Mutations in a nanobody modelled against a STAS/SEC14 domain-containing protein

The surface covered by the nanobody is a patchwork of helices, strands and loops that extends onto a proline-rich C-terminal tail. It belongs to the target, a STAS/SEC14 domain-containing protein from Sphingomonadales. All structures and binding outcomes here come from computational prediction, and none has been measured.

Target sequence: MFEITVDHERRLLRIVMHGFWDTEIMTAYSKAVREKLGELQRTVGCGYILINMVDYPIQSKEVAEGHAANLRIVKGRGEARVALVMQSALSKLQAARVAFDTGHSTFHSEAEALAWLFPEPRPPE

Starting nanobody: EVQLVESGGGLVQPGGSLRLSCVGSGRISDVLLYGWYRQAPGQEPEFLARITSGGFTAYADSVKGRFTISRDLAKSTVYLQMDYLKPEDTAVYYCNAEMRFPPTFAWGQGTQVTVSS

Structure prediction before any mutation:
């Protein structure tokens, strides 16, 4: 299953994924992400996406291809920076299968991901 | 590789107005948002305003209602219209660009604004 949270103040879409998915869950997810991303884009603009995959095991080829297709659309628009949160080397292999086209980075915690998503601007001295 | 050049600073009396310009060049298609910041000597930098690639704006409470950020896409230029200026607005004003990936900033060299009688 999945949860999607919109943070309008930070222009952030936060996604948490759990468990094994079938194609029905993948279709529902793709629809829900498109709806929430569209809402954010029409109000304040989305600049940042965080995907927590800590409890998300390696998925079928069809589900992995669905994630890759979604992330290619995000990259093609050039509108958002993407961070993935995962615990293990196996999860990193799954992310690599999805990742090569998308312009994202991976992290071991949400805290690290948020720090990377929202760097501190510092004017030159 | 985005370069930013500010202009439009100067001396103005209290209650007056100035418009700052920030001309961008280089890989401007990779910019997520543009922002204006200011810094007075011995002070921390202060966020003033930002504008996203989609045209959505946000302002610091200290300048809301007096400052307006806008942009001209054809000229690759971002503006800060500053009205009802106060001596407290005296600072060096910087524009910046937040890059989509990697998460870095491009900064202009700054333009001085002085509000004094």
């Amino acid at each position: 299953m999945f949860e999607i949270t919109v943070d309008h103040e930070r222009r952030l879409l936060r996604i948490v994924m759990h468990g094994f998915w079938d194609t029905e869950i993948m279709t529902a997810y793709s629809k829900a992400v498109r709806e929430k991303l569209g809402e954010l884009q029409r109000t304040v603009g989305c600049g940042y996406i965080l995907i927590n995959m800590v409890d998300y095991p390696i998925q079928s080829k069809e589900v992995a291809e669905g994630h890759a297709a979604n992330l290619r659309i995000v990259k093609g628009r050039g509108e958002a920076r993407v961070a993935l949160v995962m615990q293990s080397a196996l999860s990193k292999l799954q992310a690599a299968r999805v990742a090569f086209d998308t312009g994202h980075s991976t992290f071991h915690s949400e805290a690290e991901a948020l720090a990377w998503l929202f760097p501190e601007p510092r004017p030159p001295e | 590789e985005v370069q930013l050049v500010e202009s439009g600073g100067g001396l103005v009396q209290p209650g007056g107005s100035l418009r700052l310009s920030c001309v961008g060049s280089g890989r401007i298609s990779d910019v997520l948002l543009y922002g204006w910041y200011r810094q007075a000597p011995g002070q921390e930098p202060e966020f003033l305003a930002r504008i996203t690639s989609g045209g959505f704006t946000a302002y610091a409470d200290s300048v809301k209602g007096r400052f307006t950020i806008s942009r001209d896409l054809a000229k690759s230029t971002v503006y800060l219209q500053m009205d009802y200026l106060k001596p407290e607005d005296t600072a060096v004003y910087y524009c910046n660009a937040e890059m989509r990936f990697p998460p870095t900033f491009a900064w202009g060299q700054g333009t001085q604004v002085t509000v004094s009688s």

Numbering is sequential along each chain and follows no antibody scheme. Mutations are always in the binder, and each candidate is compared with the parent sequence, the best design up to that point.

Candidate 1 combines F101I, P103A and F105W in CDR3 and is expected to hurt considerably. In the parent, F101 rests on target G103, H104 and W116, P103 on R81, W116 and P119, and F105 on the tail from P119 to P121. The candidate has no reliable pose, perhaps because these ring-shaped side chains fit in ways their replacements cannot.

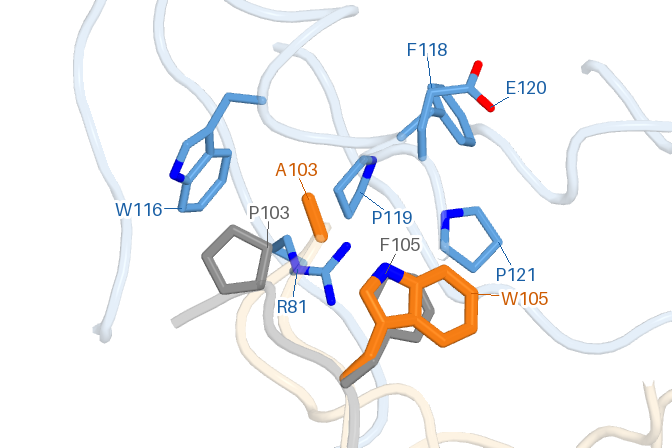
P103A and F105W overlaid on the parent pose near target W116 and P119, with old side chains gray, new ones orange and target residues blue. Here and below, any dashes link polar atoms that lie close in one sampled model; the text follows the consensus of the predictions, so the two can differ.

Candidate 2 carries L32F and E98D, and the modelled interaction gets much weaker. L32 in CDR1 lies against target Y48 and E79, while E98 in CDR3 hydrogen-bonds to Y48 and forms a salt bridge with R81. The new pose is uncertain, but phenylalanine may crowd the site and the shorter aspartate may not reach its partners.

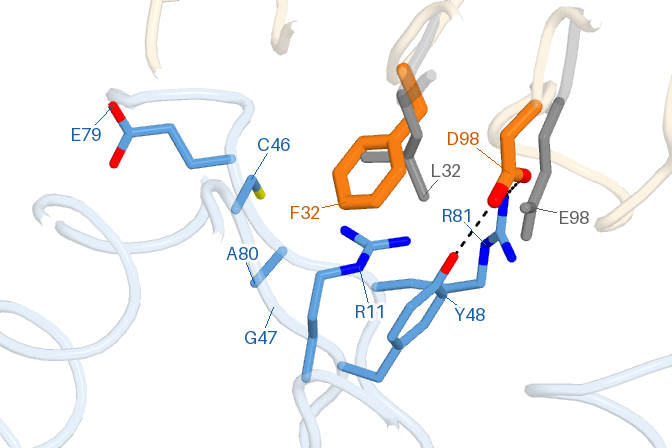
L32F and E98D beside target Y48, E79 and R81.

In candidate 3, R100L with F105L is expected to reduce affinity sharply. Binder R100 touches target G78 and A80 and makes a backbone hydrogen bond to R81. Leucine could keep that bond, but it offers the tail prolines no aromatic face at position 105. No dependable placement emerges to test this reading.

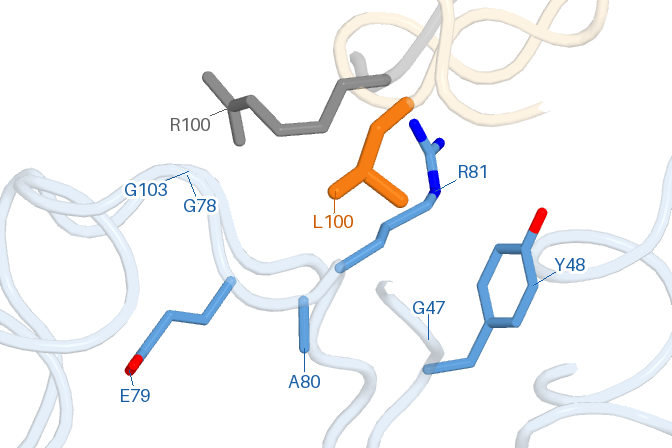
R100L near target G78, A80 and R81.

Candidate 4, R100Y plus P103A, is expected to hurt badly. Its binding mode is unresolved. Tyrosine may be too bulky beside target G78 and A80, and alanine gives up the proline ring that meets W116 and probably stiffens CDR3.

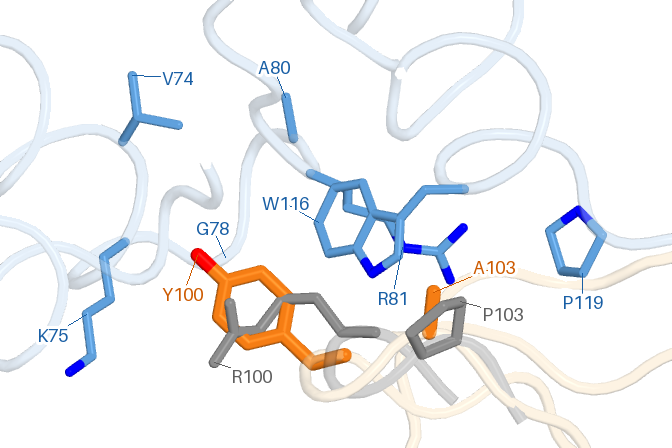
R100Y and P103A with target G78, A80, R81 and W116.

With F101I, P103Y and F105A, candidate 5 has a far weaker modelled interaction. It finds no settled position on the target. Alanine would remove most of the contact with the tail, and tyrosine may overfill the space by target R81 and W116.

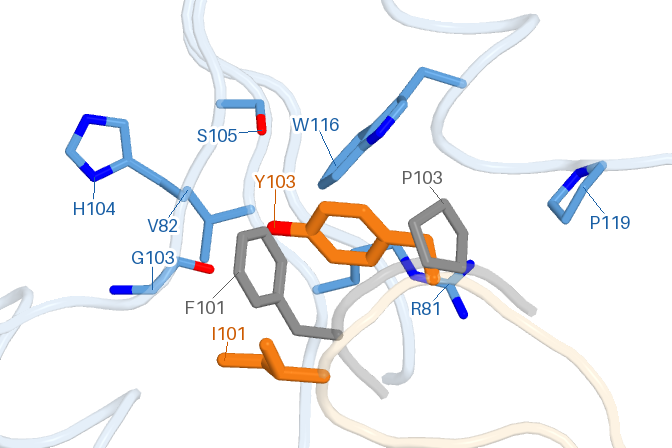
P103Y and F101I overlaid on the parent pose near target R81, H104 and W116.

Candidate 6 pairs F56L with M99D, which is expected to reduce affinity greatly. F56 in CDR2 covers target R42 through G45, and M99 in CDR3 hydrogen-bonds to R81 through its backbone. Leucine would cover less surface and aspartate might disturb the loop, although the pose is too doubtful to tell.

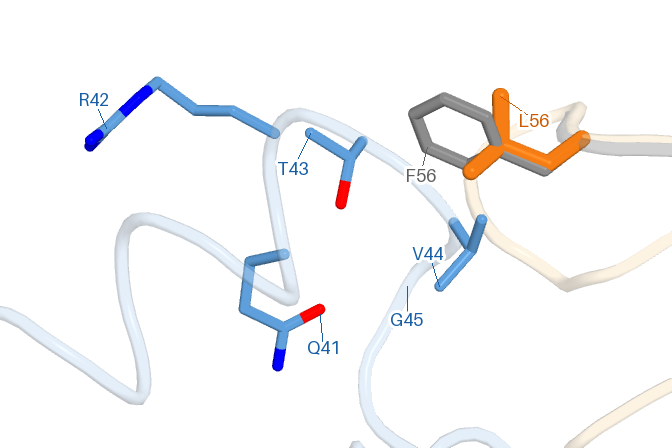
F56L overlaid on the parent pose along target Q41 to G45.

Candidate 7 introduces R50N, F56H and R100I, which together are expected to enhance affinity. In CDR2, R50 places a positive charge close to target R11, whereas N50 hydrogen-bonds to that arginine. H56 stays against V44 and G45 and adds a hydrogen bond to the backbone of Q41. I100 preserves the old arginine's contacts. Better polar pairing is a plausible cause, though no mutation is isolated. This becomes the parent sequence.

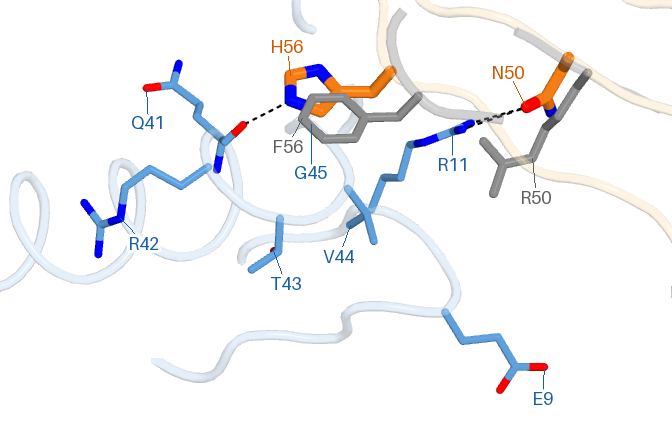
F56H and R50N with target R11, Q41, V44 and G45.

For candidate 8, S53Y and F105L, the modelled interaction gets markedly weaker. S53 in CDR2 only grazes target E79, and there may be no room for tyrosine. The aromatic ring against the tail is also removed, and the complex cannot be placed with confidence.

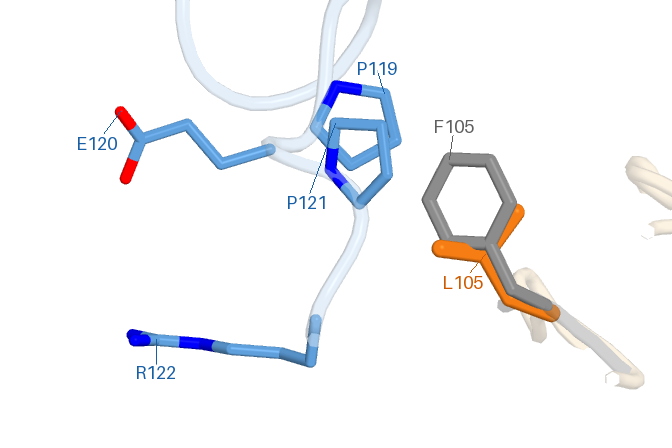
F105L overlaid on the parent pose by target P119 to R122.

L32S and T52Q make up candidate 9 and are expected to hurt substantially. Serine would shed the nonpolar contact with target Y48, while glutamine lengthens a compact CDR2 residue that sits against R11. Both explanations are tentative, since no clear pose results.

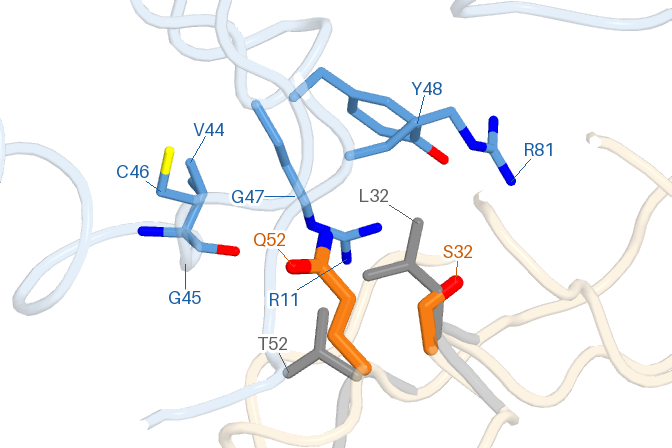
T52Q and L32S overlaid on the parent pose near target R11 and Y48.

Candidate 10 contains L33Y, T52M and A58I and is expected to reduce affinity steeply. Y33 skims target R11 and Y48 as leucine does. M52 keeps R11 and reaches G45 and C46, and I58 firms up a marginal contact with R11. Binder E98 gains packing against R81, while L32 loses E79. These mostly added contacts do not explain the result.

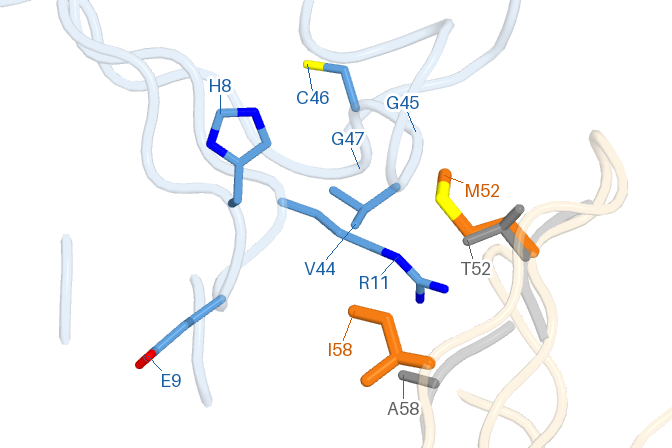
T52M and A58I around target R11, G45 and C46.

In candidate 11, E98M and F101D leave the modelled interaction much weaker. Methionine cannot reproduce the glutamate's salt bridge with target R81 or its hydrogen bond to Y48, and aspartate offers W116 little surface. Either change could account for the lack of a credible pose.

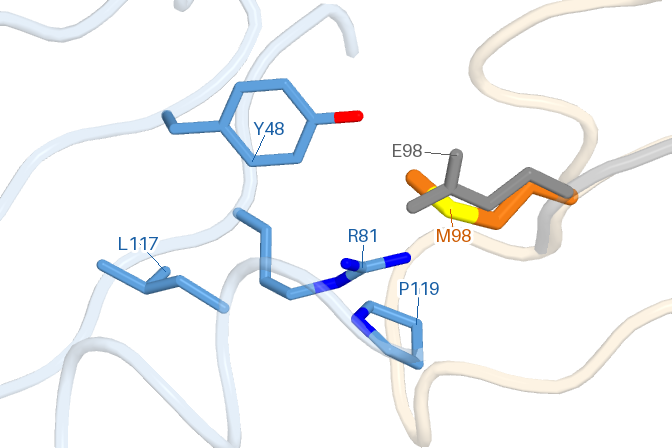
E98M overlaid on the parent pose beside target Y48 and R81.

Candidate 12, with L33R, I100K and P103S, is expected to hurt severely. The binding geometry is undetermined. The new positive charges would lie near target R11 and R81, where they may be repelled, and serine removes the proline that meets W116 and P119.

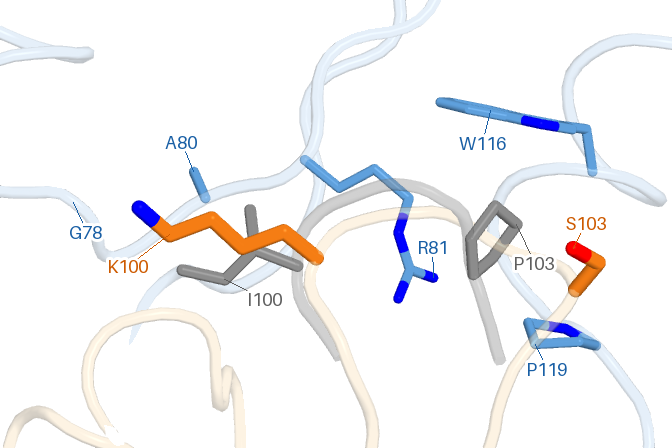
P103S and I100K overlaid on the parent pose near target G78, R81 and W116.

Candidate 13 brings A58R and F101E, and the modelled interaction gets stronger. Where A58 in CDR2 hardly reaches target R11, R58 lies along it and hydrogen-bonds to the backbone of H8 and E9. E101 gives up G103, keeps W116 and hydrogen-bonds to target S105, while binder E98 gains packing against R81. The new bonds may jointly outweigh the repulsion between R58 and R11. Both mutations pass into the parent sequence.

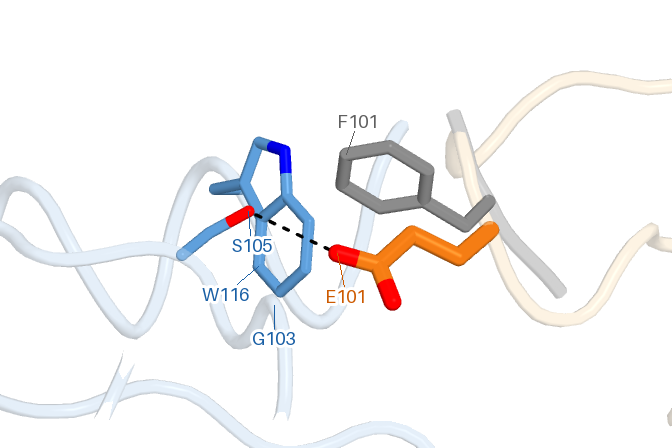
F101E with target G103, S105 and W116.

Candidate 14 applies H56F and I100R, a pair expected to reduce affinity considerably. F56 again covers target R42 to G45 but lacks the histidine's hydrogen bond, which in this parent goes to the backbone of R42. R100 makes the same contacts as isoleucine. Reverting both suggests that at least one matters, with the lost hydrogen bond the more visible explanation.

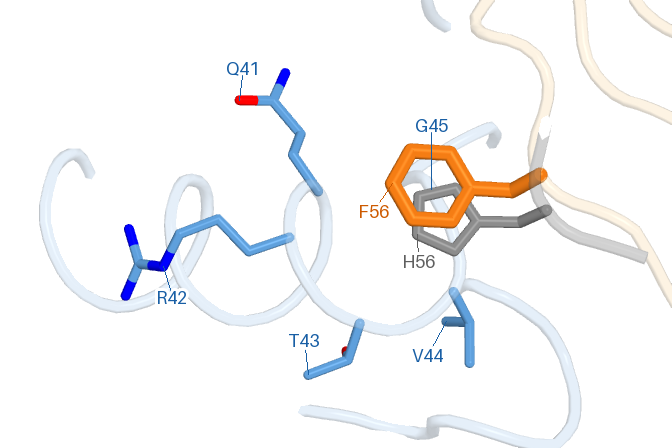
H56F along target Q41 to G45.

The mutations of candidate 15, L32F, R58T and F105A, are expected to hurt greatly. Threonine is probably too short to bond with target H8 and E9, phenylalanine may crowd Y48, and alanine would leave the tail less covered. No trustworthy pose is available to separate these effects.

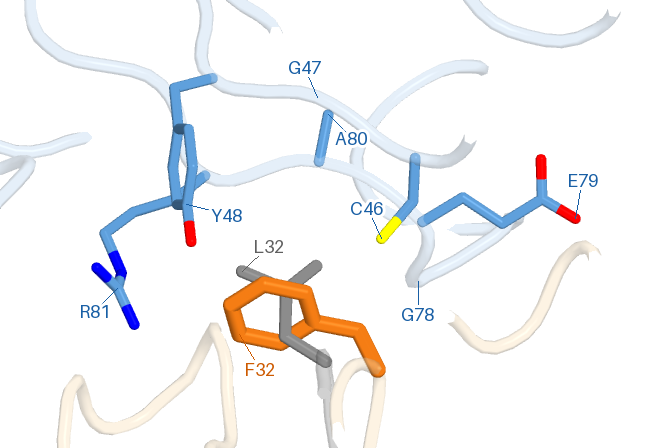
L32F overlaid on the parent pose near target Y48 and E79.

Candidate 16 has R58K, I100R and F105V, and its modelled interaction is far weaker. Its placement is again unreliable. Lysine keeps the charge near target R11 but lacks arginine's broad hydrogen-bonding group, R100 adds positive charge near R81, and valine offers the tail less surface.

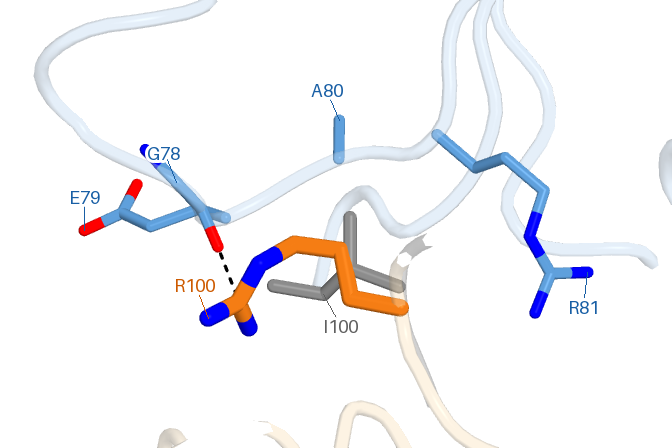
I100R beside target G78 to R81.

In candidate 17, N96W and I100P in CDR3 are expected to reduce affinity sharply. N96 brushes target P121, whereas W96 makes no lasting contact. P100 retains the contact with G78 and the backbone bond to R81. Binder E101 exchanges its bond to S105 for one to the V82 backbone and rests against R81, and H56 gains a bond to the T43 backbone. Strain in CDR3 is possible, but the contacts give no clear cause.

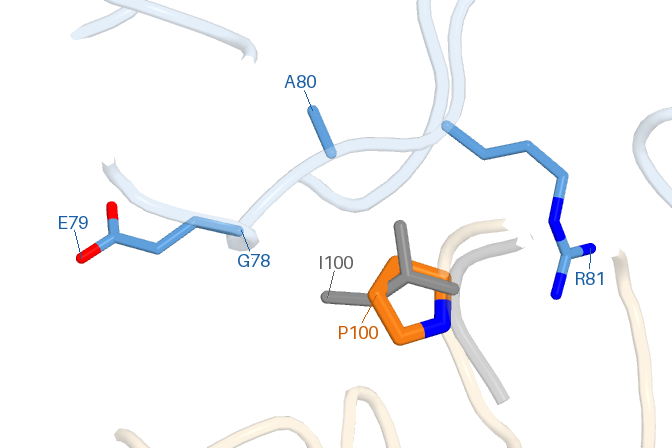
I100P beside target G78 to R81.

Candidate 18 combines L33N and G54R and is expected to help. G54 in CDR2 has no stable contact, while R54 lies against target Q41 and E79 and forms a salt bridge with E79, despite the nearby positive R77. N33 leaves R11 and only grazes Y48. Binder E98 trades packing on R81 for packing on Y48, and F105 loses E120. The salt bridge is an attractive explanation, although the mutations are not tested separately. Both are kept.

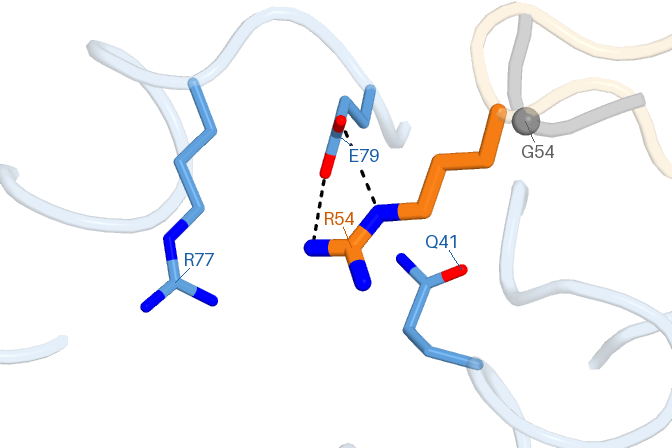
G54R with target Q41, R77 and E79.

Candidate 18 is the best design overall, carrying L33N, R50N, G54R, F56H, A58R, R100I and F101E. Its interface is predicted with confidence, and its modelled interaction is much stronger than that of the starting nanobody.

Final nanobody: EVQLVESGGGLVQPGGSLRLSCVGSGRISDVLNYGWYRQAPGQEPEFLANITSRGHTRYADSVKGRFTISRDLAKSTVYLQMDYLKPEDTAVYYCNAEMIEPPTFAWGQGTQVTVSS

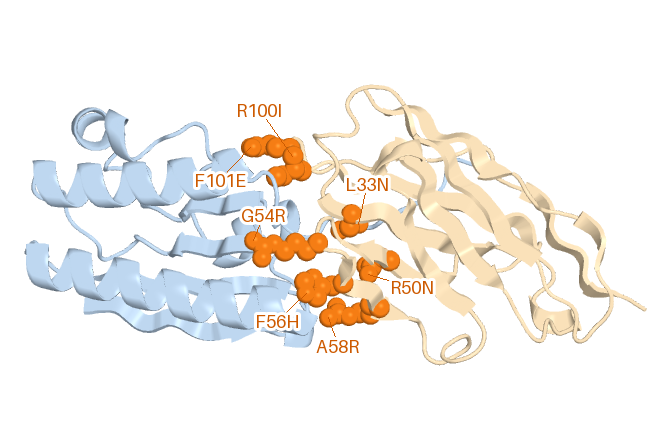
The whole final complex, with the target pale blue, the binder pale orange and side chains that differ from the start as orange spheres.

The predictions favor a binder that keeps its central contacts and tail packing while adding polar bonds around them. At the center, they favor L32 against target Y48 and E79, and a glutamate at 98 bridging Y48 and R81. The backbone of binder residues 99 and 100 bonds to R81, with isoleucine preferred at 100. P103 and F105 supply rings against target W116 and the tail prolines, supported by framework Y37, P45 and W107, which are never varied.

Around this core, the favored side chains are N50 and a compact T52 at target R11, R54 opposite E79, H56 by the backbone near Q41, R58 reaching the backbone of H8 and E9, and E101 at S105. Every candidate that changes binder position 32, 52, 98, 103 or 105 is predicted to bind far more weakly, as are those placing large aromatic residues at 33, 53 or 96, so these changes are best avoided. Because mutations always come in groups, each single-position preference remains an inference.